Mutations at the interface of an antibody Fv with a Stygiolobus DUF5751 domain-containing protein

Target sequence: MKALLVLVAMKDENLEKTFRKVFADVRSSGSKKAFINVISEQPFHKVVDYIREPMLDNIDIGYELFLWKRDDIAKVVEENSKKEFDGVLLYCDSENRVLIEKLFSQLPNNIRANLLKDNCRNPSV

Starting Fv sequence: VH: EVQLVESGGGLVQPGGSLRLSCAASEITSNFYKMRWVRQAPGKGLEWVSDILNPVNIFYADSVKGRFSISRDNSKNTMYLQMSDLRAEDTAVYYCARVNLLKGIYTDVWGQGTTVTVSS VL: DIQMTQSPASLSASVGDRVTISCQASQDVEGYLNWYQHKPGRAPKLLIFDASSLHTGVPSRFSGSGSGTHFTLTISSLQPEDIATYYCLQEYDYPSTFGGGTKVEIK

Modelled complex:
Amino acid sequence: MKALLVLVAMKDENLEKTFRKVFADVRSSGSKKAFINVISEQPFHKVVDYIREPMLDNIDIGYELFLWKRDDIAKVVEENSKKEFDGVLLYCDSENRVLIEKLFSQLPNNIRANLLKDNCRNPSV
Amino acid sequence: EVQLVESGGGLVQPGGSLRLSCAASEITSNFYKMRWVRQAPGKGLEWVSDILNPVNIFYADSVKGRFSISRDNSKNTMYLQMSDLRAEDTAVYYCARVNLLKGIYTDVWGQGTTVTVSS
Amino acid sequence: DIQMTQSPASLSASVGDRVTISCQASQDVEGYLNWYQHKPGRAPKLLIFDASSLHTGVPSRFSGSGSGTHFTLTISSLQPEDIATYYCLQEYDYPSTFGGGTKVEIK
Repeated sequence: MKALLVLVAMKDENLEKTFRKVFADVRSSGSKKAFINVISEQPFHKVVDYIREPMLDNIDIGYELFLWKRDDIAKVVEENSKKEFDGVLLYCDSENRVLIEKLFSQLPNNIRANLLKDNCRNPSV
Repeated sequence: EVQLVESGGGLVQPGGSLRLSCAASEITSNFYKMRWVRQAPGKGLEWVSDILNPVNIFYADSVKGRFSISRDNSKNTMYLQMSDLRAEDTAVYYCARVNLLKGIYTDVWGQGTTVTVSS
Repeated sequence: DIQMTQSPASLSASVGDRVTISCQASQDVEGYLNWYQHKPGRAPKLLIFDASSLHTGVPSRFSGSGSGTHFTLTISSLQPEDIATYYCLQEYDYPSTFGGGTKVEIK
């Protein structure tokens, strides 16, 4: 397994917790690289502030971070369709579920066939 | 200790092109952006462009469509391709590194390279 | 775009004077405001980040304060080596924008 596609669309207060789960799931997959796409309306540097601590705690994982606005769905699809992924991980809250489902449905079949985790449901914890 | 060294400045005619390079002594991908800032003669500092990765690239309105920033992490080098150059692009161009680890700030600057656009 | 307005554009003061430079943002930038010193023929130098945090190696006579839309840089006791132009820079949102600068001279 060579690379994972990770799609994240969460409210600000949940981004740190979500990133800790992302890194746990990447480790359990055995993958060496993750392309992490965060879709948020927050300014670029505010998103960085929310996710900084999980990223620092996991600097040993080979990840690349991409930050997007909600209007960028077509660009997210275009950019990631140029790459090959051995797995896809989805993370969203209930308010962003439609956005992530739309984005995922527009990806090529060979990428969509590798869905490993769909964390867009509201789990009881 | 990280050092940044610009090169590629010079004299060019209006409408011409130049490519600036910024060599870094080391590079760290996810926690640093690279930046160009310029200062025209007798003017203040002006932000020109930032790059984190090939899709998170940002430009000042004054250079959009004419300048292209890129980054080659395997060579620890950032580039600024300048096209359709104009007299108002005459400036000292600084490359810089933006820290994302402890806050958002430019922590390393190069010494600058001079671009002169003159007929 | 967020406009940053500095005042004054220039000032002259004596060695030992307290100097205050203001920076006004056209919209709320929270604490994403940095201060830079720029001397002729040299690279800019970071003084203050996140509105009030002193960068390593910067003399303690420099301090920053403010949040939201109004910020100040203070030099508690001006020294001859502080002759420079000072710039604020907002990092809240793109495009990142500098203030117009404040030129500080010694009488």

The site comprised helical residues Phe44, His45, Lys46, Val48, Asp49, Arg52, Met55, Leu56 and Glu79, strand residues Tyr63 and Leu65 through Trp68, and loop residues Pro43 and Ile59. Antibody residues are marked HC (heavy chain) or LC (light chain) and numbered sequentially along each chain; unmarked residues belong to the target. All structures and binding effects were computed, not measured. Each mutant was built on and compared with the working design, initially the starting Fv.

HC F31L + LC G31S raised predicted affinity and became the working design. In CDR-H1, HC Phe31 had rested on Met55, Leu56 and Ile59, whereas the smaller leucine lay against Ile59 and Tyr63. LC residue 31 stayed off the target, although neighboring LC Tyr32 gained contact with His45. The two contributions could not be separated.

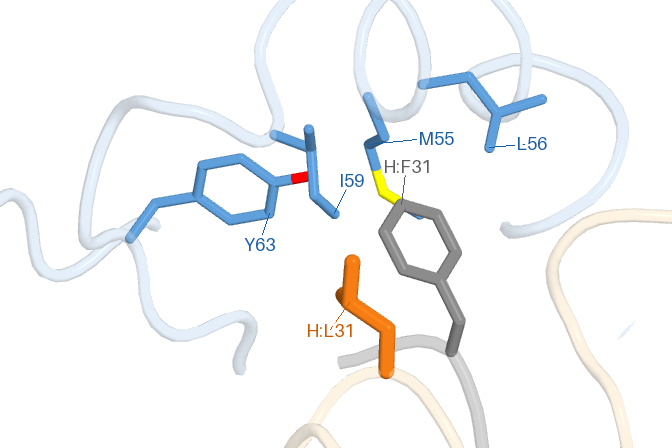
HC F31L beside Met55, Leu56, Ile59 and Tyr63, with the old side chain gray, the new one orange and target residues blue. Only one of the repeated predictions is pictured each time, with dashes for its possible hydrogen bonds; a bond that most other predictions lack is treated as absent in the text.

With HC F58N + LC Y94L, predicted affinity fell sharply. Both aromatic rings had packed against Phe44. The leucine kept that contact, but the small, polar asparagine did not, and HC Asn56 also lost it. Poorer burial of Phe44 was a likely cause.

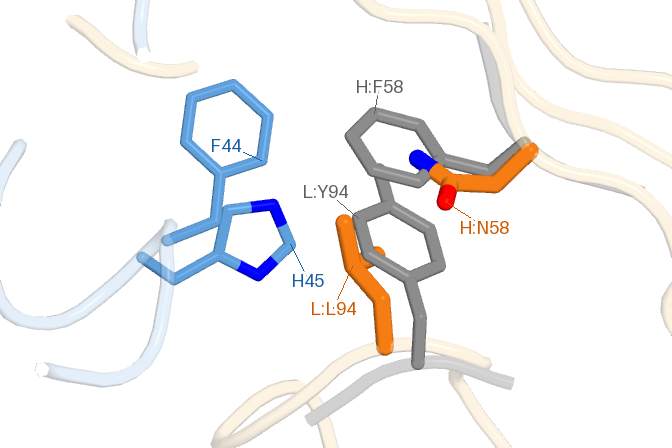
HC F58N and LC Y94L near Phe44 and His45.

HC L52E + V55N + K102W + LC Y92H was computed to be highly unfavorable. No reliable complex was obtained, leaving the new contacts unknown. In CDR-H2, HC Leu52 had touched Phe44, and HC Val55 had met Phe66, Trp68 and Glu79. Charged or polar replacements may have suited these largely aromatic surfaces poorly.

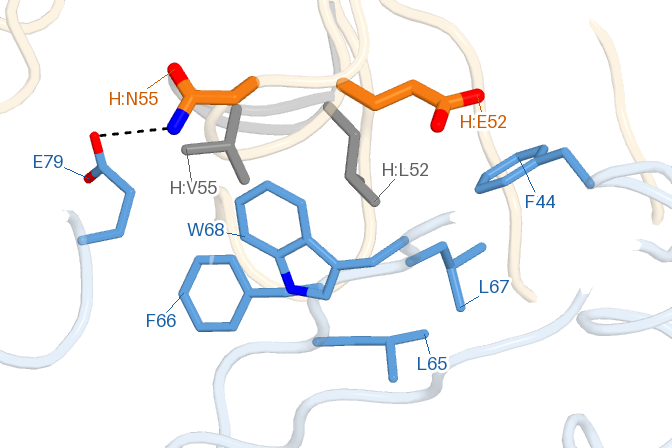
HC L52E and V55N with Phe44, Phe66, Trp68 and Glu79.

The HC K33R + L101F mutant was predicted to bind much more weakly. Arginine preserved the lysine's hydrogen bond to His45 but not its packing on Phe44, which HC Leu52 and HC Asn56 also left. The phenylalanine in CDR-H3 retained the Leu56 contact and formed a backbone hydrogen bond to Arg52, apparently too little compensation.

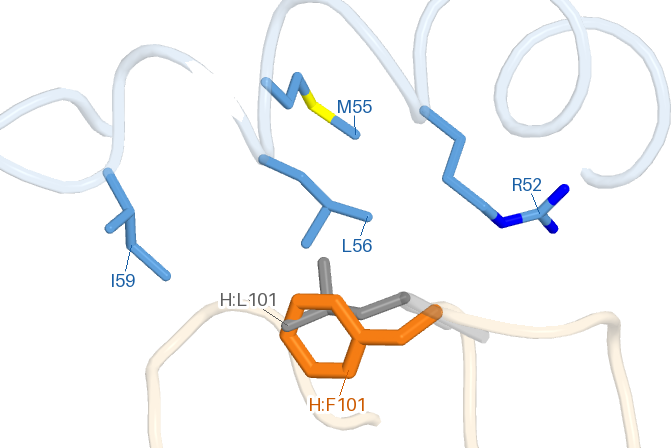
HC L101F near Arg52, Met55, Leu56 and Ile59.

For HC G103S + LC Y92F + D93I + Y94V, predicted affinity decreased steeply. The serine, like the glycine, only grazed Arg52. In CDR-L3, LC Phe92 lost Lys46, LC Ile93 loosened from Pro43, and the short LC Val94 did not reach Phe44. HC Asn56 and HC Phe58 also left Phe44, probably outweighing several new HC contacts.

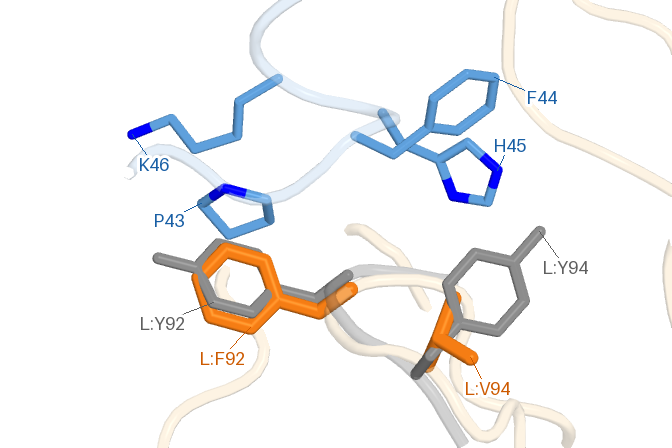
LC Y92F and Y94V with Pro43, Phe44, His45 and Lys46.

HC K33M + LC E91D was expected to hurt binding. Methionine stayed on Phe44 but gave up the lysine's packing and hydrogen bond with His45, while the aspartate reproduced the glutamate's contacts. LC Tyr94 gained a hydrogen bond to His45, so the contacts gave no clear explanation.

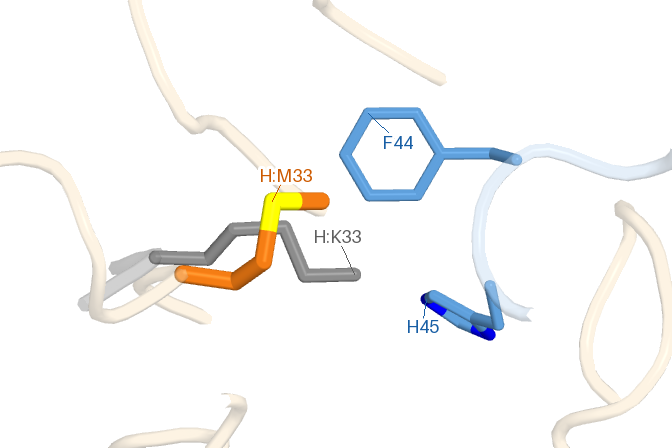
HC K33M beside Phe44 and His45.

Predicted affinity fell substantially with HC K33R + K102F. HC Lys102 had only brushed Arg52, and the phenylalanine reached Leu56. Arginine again bonded to His45 and left Phe44, as did HC Leu52, HC Asn56 and LC Tyr94. The repeated pattern suggested that the bulky guanidinium disturbed packing around Phe44.

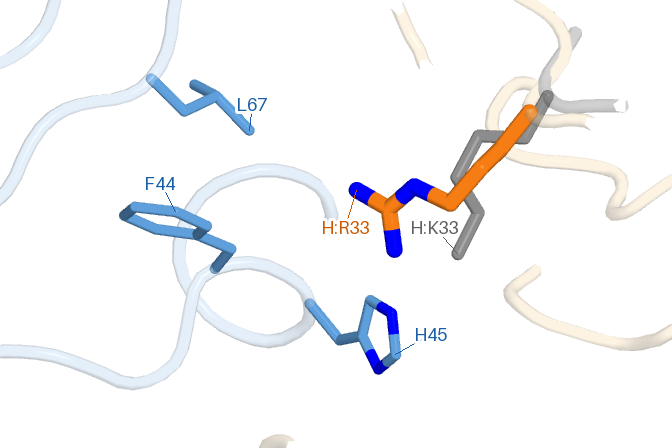
HC K33R with Phe44, His45 and Leu67.

HC N56S + I104L + LC Y32L + D93E was computed to be strongly unfavorable, and its bound arrangement was uncertain. HC Asn56 had hydrogen-bonded to the Leu67 backbone and LC Tyr32 to Asp49. Serine is shorter than asparagine and leucine lacks a hydroxyl, so both bonds may have been lost.

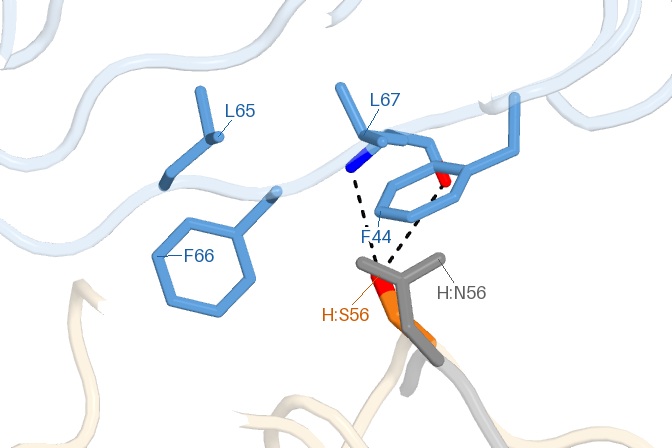
HC N56S near Phe44, Leu65, Phe66 and Leu67.

The HC N30G + K33L + I104L + LC Y92L mutant was predicted to bind more tightly and became the working design. Glycine gave up a hydrogen bond to the Tyr63 backbone. HC Leu33 kept Phe44 but lost His45, HC Leu104 kept His45 but lost Val48, and LC Leu92 kept Lys46 but lost Pro43. Meanwhile, HC Leu100 gained Phe44 and Val48, and HC Leu31 moved from Tyr63 to Leu65. A more hydrophobic setting for Phe44 plausibly helped, though no mutation was isolated.

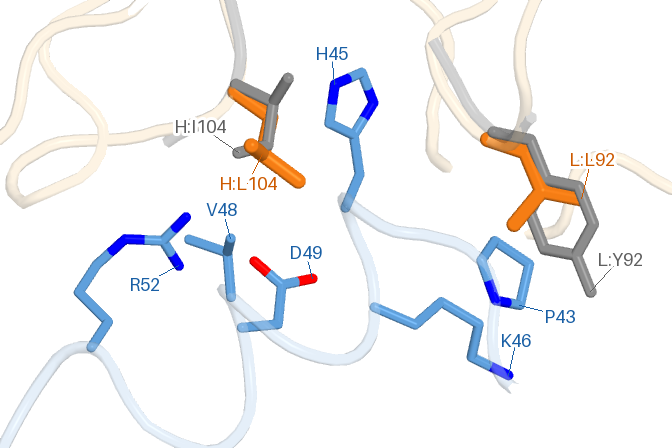
HC I104L and LC Y92L with Pro43, His45, Lys46 and Val48.

HC L104I + LC Y94G caused a large decrease in predicted affinity. The restored isoleucine still touched His45, but glycine removed the tyrosine's packing on Phe44 and His45 and its hydrogen bond to His45. HC Leu101 also lost Met55 and Ile59. The missing ring was the likelier cause.

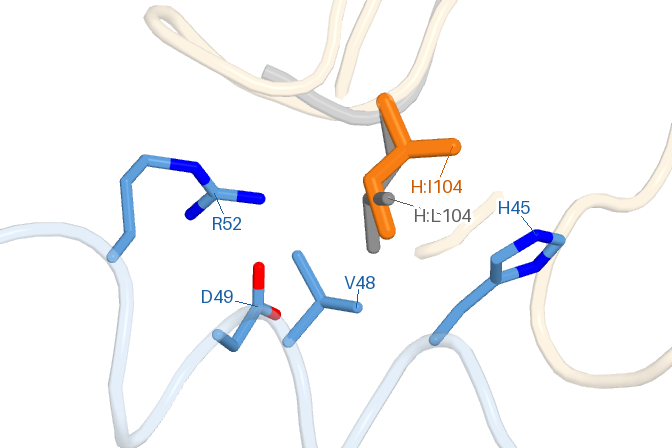
HC L104I near His45, Val48, Asp49 and Arg52.

HC L101Q + LC S96T was expected to hurt binding considerably. HC Leu101 had spanned Met55, Leu56 and Ile59, while glutamine reached only Leu56, consistent with a polar amide fitting this hydrophobic patch poorly. The threonine lost a marginal His45 contact, and HC Asn56 and HC Leu100 left Phe44.

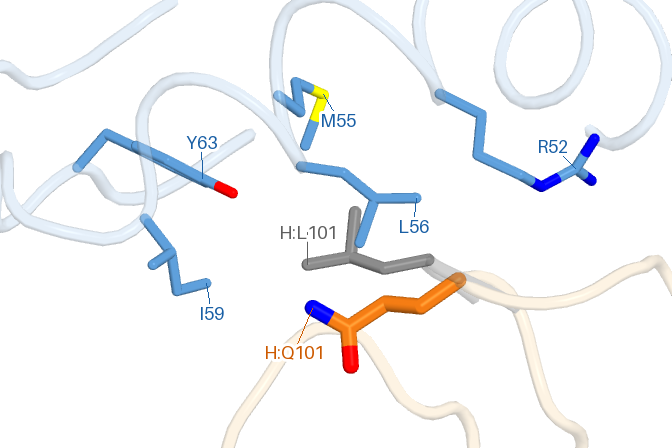
HC L101Q with Met55, Leu56 and Ile59.

Predicted affinity increased with HC G103I + LC D93L, and both mutations entered the working design. Isoleucine reached Leu56, which glycine had not, and leucine replaced a carboxylate against the nonpolar ring of Pro43. These hydrophobic pairings may have offset the loss of His45 contact by HC Leu104 and the approach of HC Lys102 to the like-charged Arg52.

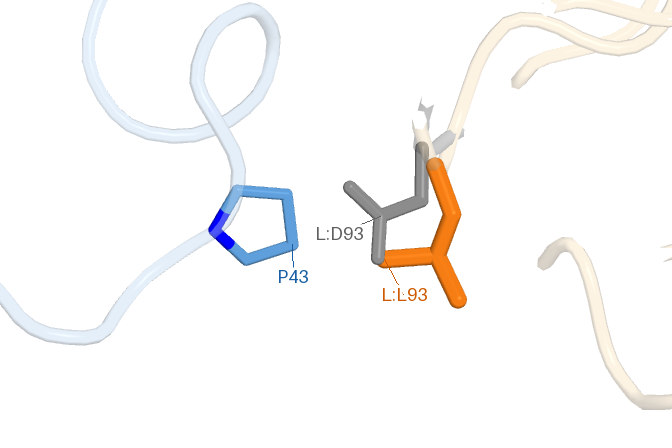
LC D93L beside Pro43.

HC G30P + F58L was computed to be very unfavorable. Proline lost the glycine's faint contact with Ile59, and HC Leu31 slipped from Leu65 to Tyr63. HC Leu58 did not reach Phe44, and HC Asn56 lost that contact too, suggesting that hydrophobicity alone could not replace the phenyl ring.

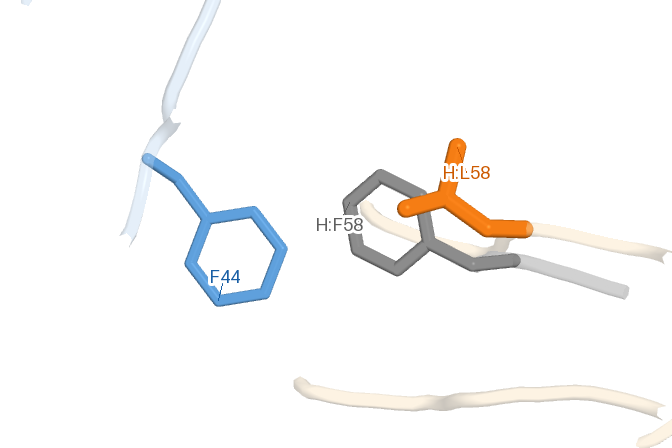
HC F58L near Phe44.

With HC L100Y + K102P, the Fv was predicted to bind far more weakly. Tyrosine kept the leucine's contacts and added packing and a hydrogen bond with His45. Proline removed the like-charge pairing with Arg52 and touched Leu56, which HC Ile103 lost. The contacts did not explain so large a drop; strain in CDR-H3 was one possibility.

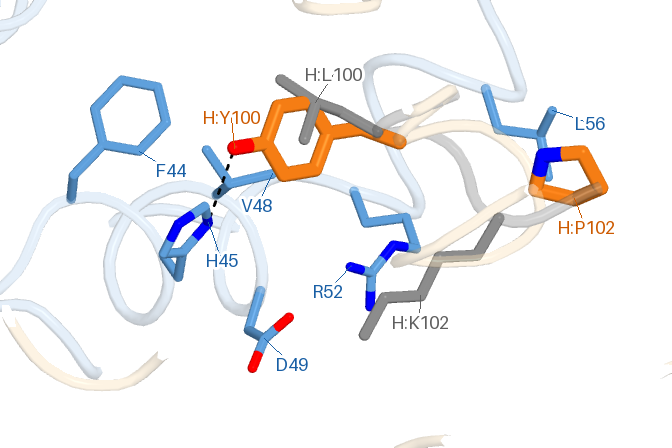
HC L100Y and K102P with Phe44, His45, Val48, Arg52 and Leu56.

Predicted affinity fell for HC V55I + N56I. HC Ile55 matched the valine's contacts. HC Ile56 packed against Phe44 and Phe66, but its hydrocarbon side chain could not replace the asparagine's hydrogen bond to the Leu67 backbone, a probable source of the penalty.

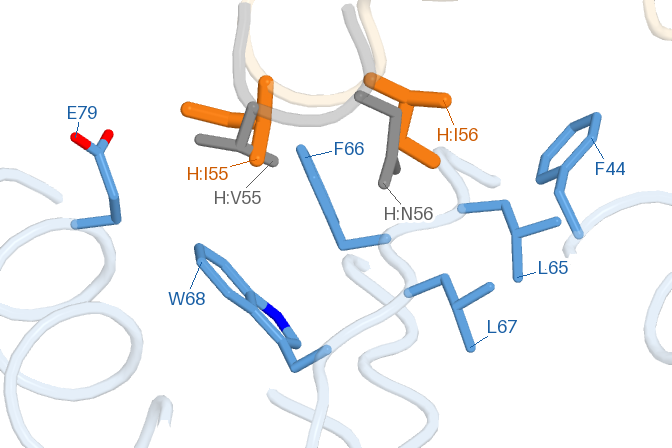
HC V55I and N56I with Phe44, Phe66, Leu67, Trp68 and Glu79.

HC G30M + N53M + N56Y + LC E91T greatly decreased predicted affinity and yielded no dependable model of the complex. The two asparagines had bonded to the backbones of Leu65 and Leu67, so their bulkier replacements may have broken the hold of CDR-H2 on the strand.

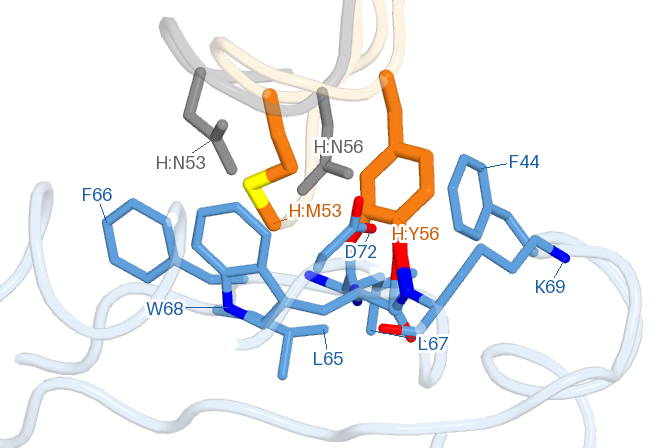
HC N53M and N56Y near Leu65, Phe66, Leu67 and Trp68.

HC L31G + LC E30D was expected to hurt binding severely. Aspartate maintained the glutamate's salt bridge to Lys46. Glycine, however, gave up the Leu65 contact, and HC Leu33 lost Phe44, pointing to weakened CDR-H1 packing as the likelier cause.

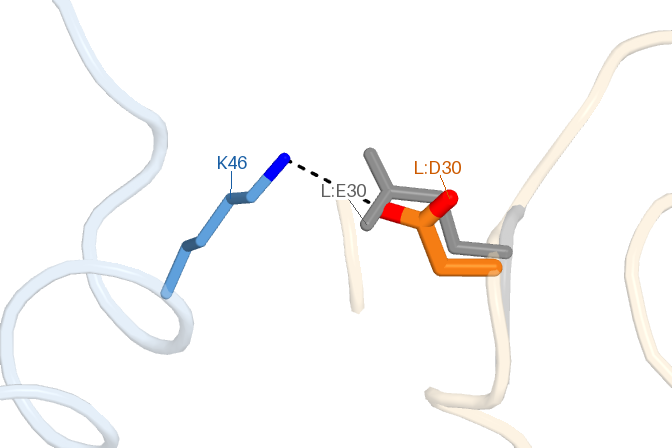
LC E30D beside Lys46.

The best design overall carried HC N30G + F31L + K33L + G103I + I104L + LC G31S + Y92L + D93L. It had a confidently modelled interface and was predicted to bind much more tightly than the starting Fv.

Final Fv sequence: VH: EVQLVESGGGLVQPGGSLRLSCAASEITSGLYLMRWVRQAPGKGLEWVSDILNPVNIFYADSVKGRFSISRDNSKNTMYLQMSDLRAEDTAVYYCARVNLLKILYTDVWGQGTTVTVSS VL: DIQMTQSPASLSASVGDRVTISCQASQDVESYLNWYQHKPGRAPKLLIFDASSLHTGVPSRFSGSGSGTHFTLTISSLQPEDIATYYCLQELLYPSTFGGGTKVEIK

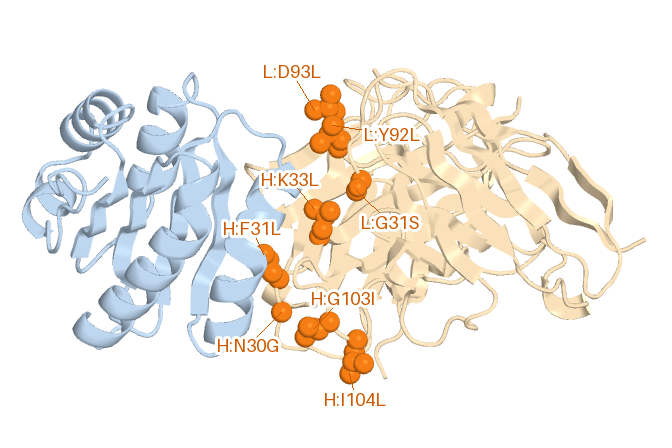
The final complex, with the target pale blue, the Fv pale orange and side chains differing from the start as orange spheres.

Because mutations were always combined, preferences at single positions remained inferences. The predictions chiefly favored enclosing Phe44 with leucines at HC 33, 52 and 100 and the aromatic rings of HC Phe58 and LC Tyr94. They also favored aliphatic side chains at HC 31 against Leu65, HC 101 and 103 on the patch around Leu56, and LC 93 against Pro43. The polar anchors to preserve were HC Asn53 and HC Asn56 on the strand backbone, LC Tyr94 on His45, LC Tyr32 on Asp49, and an acidic LC 30 opposite Lys46. The predictions argued against arginine at HC 33, smaller side chains at HC 58 or LC 94, polar residues facing the hydrophobic patches, glycine at HC 31, and replacement of the CDR-H2 asparagines.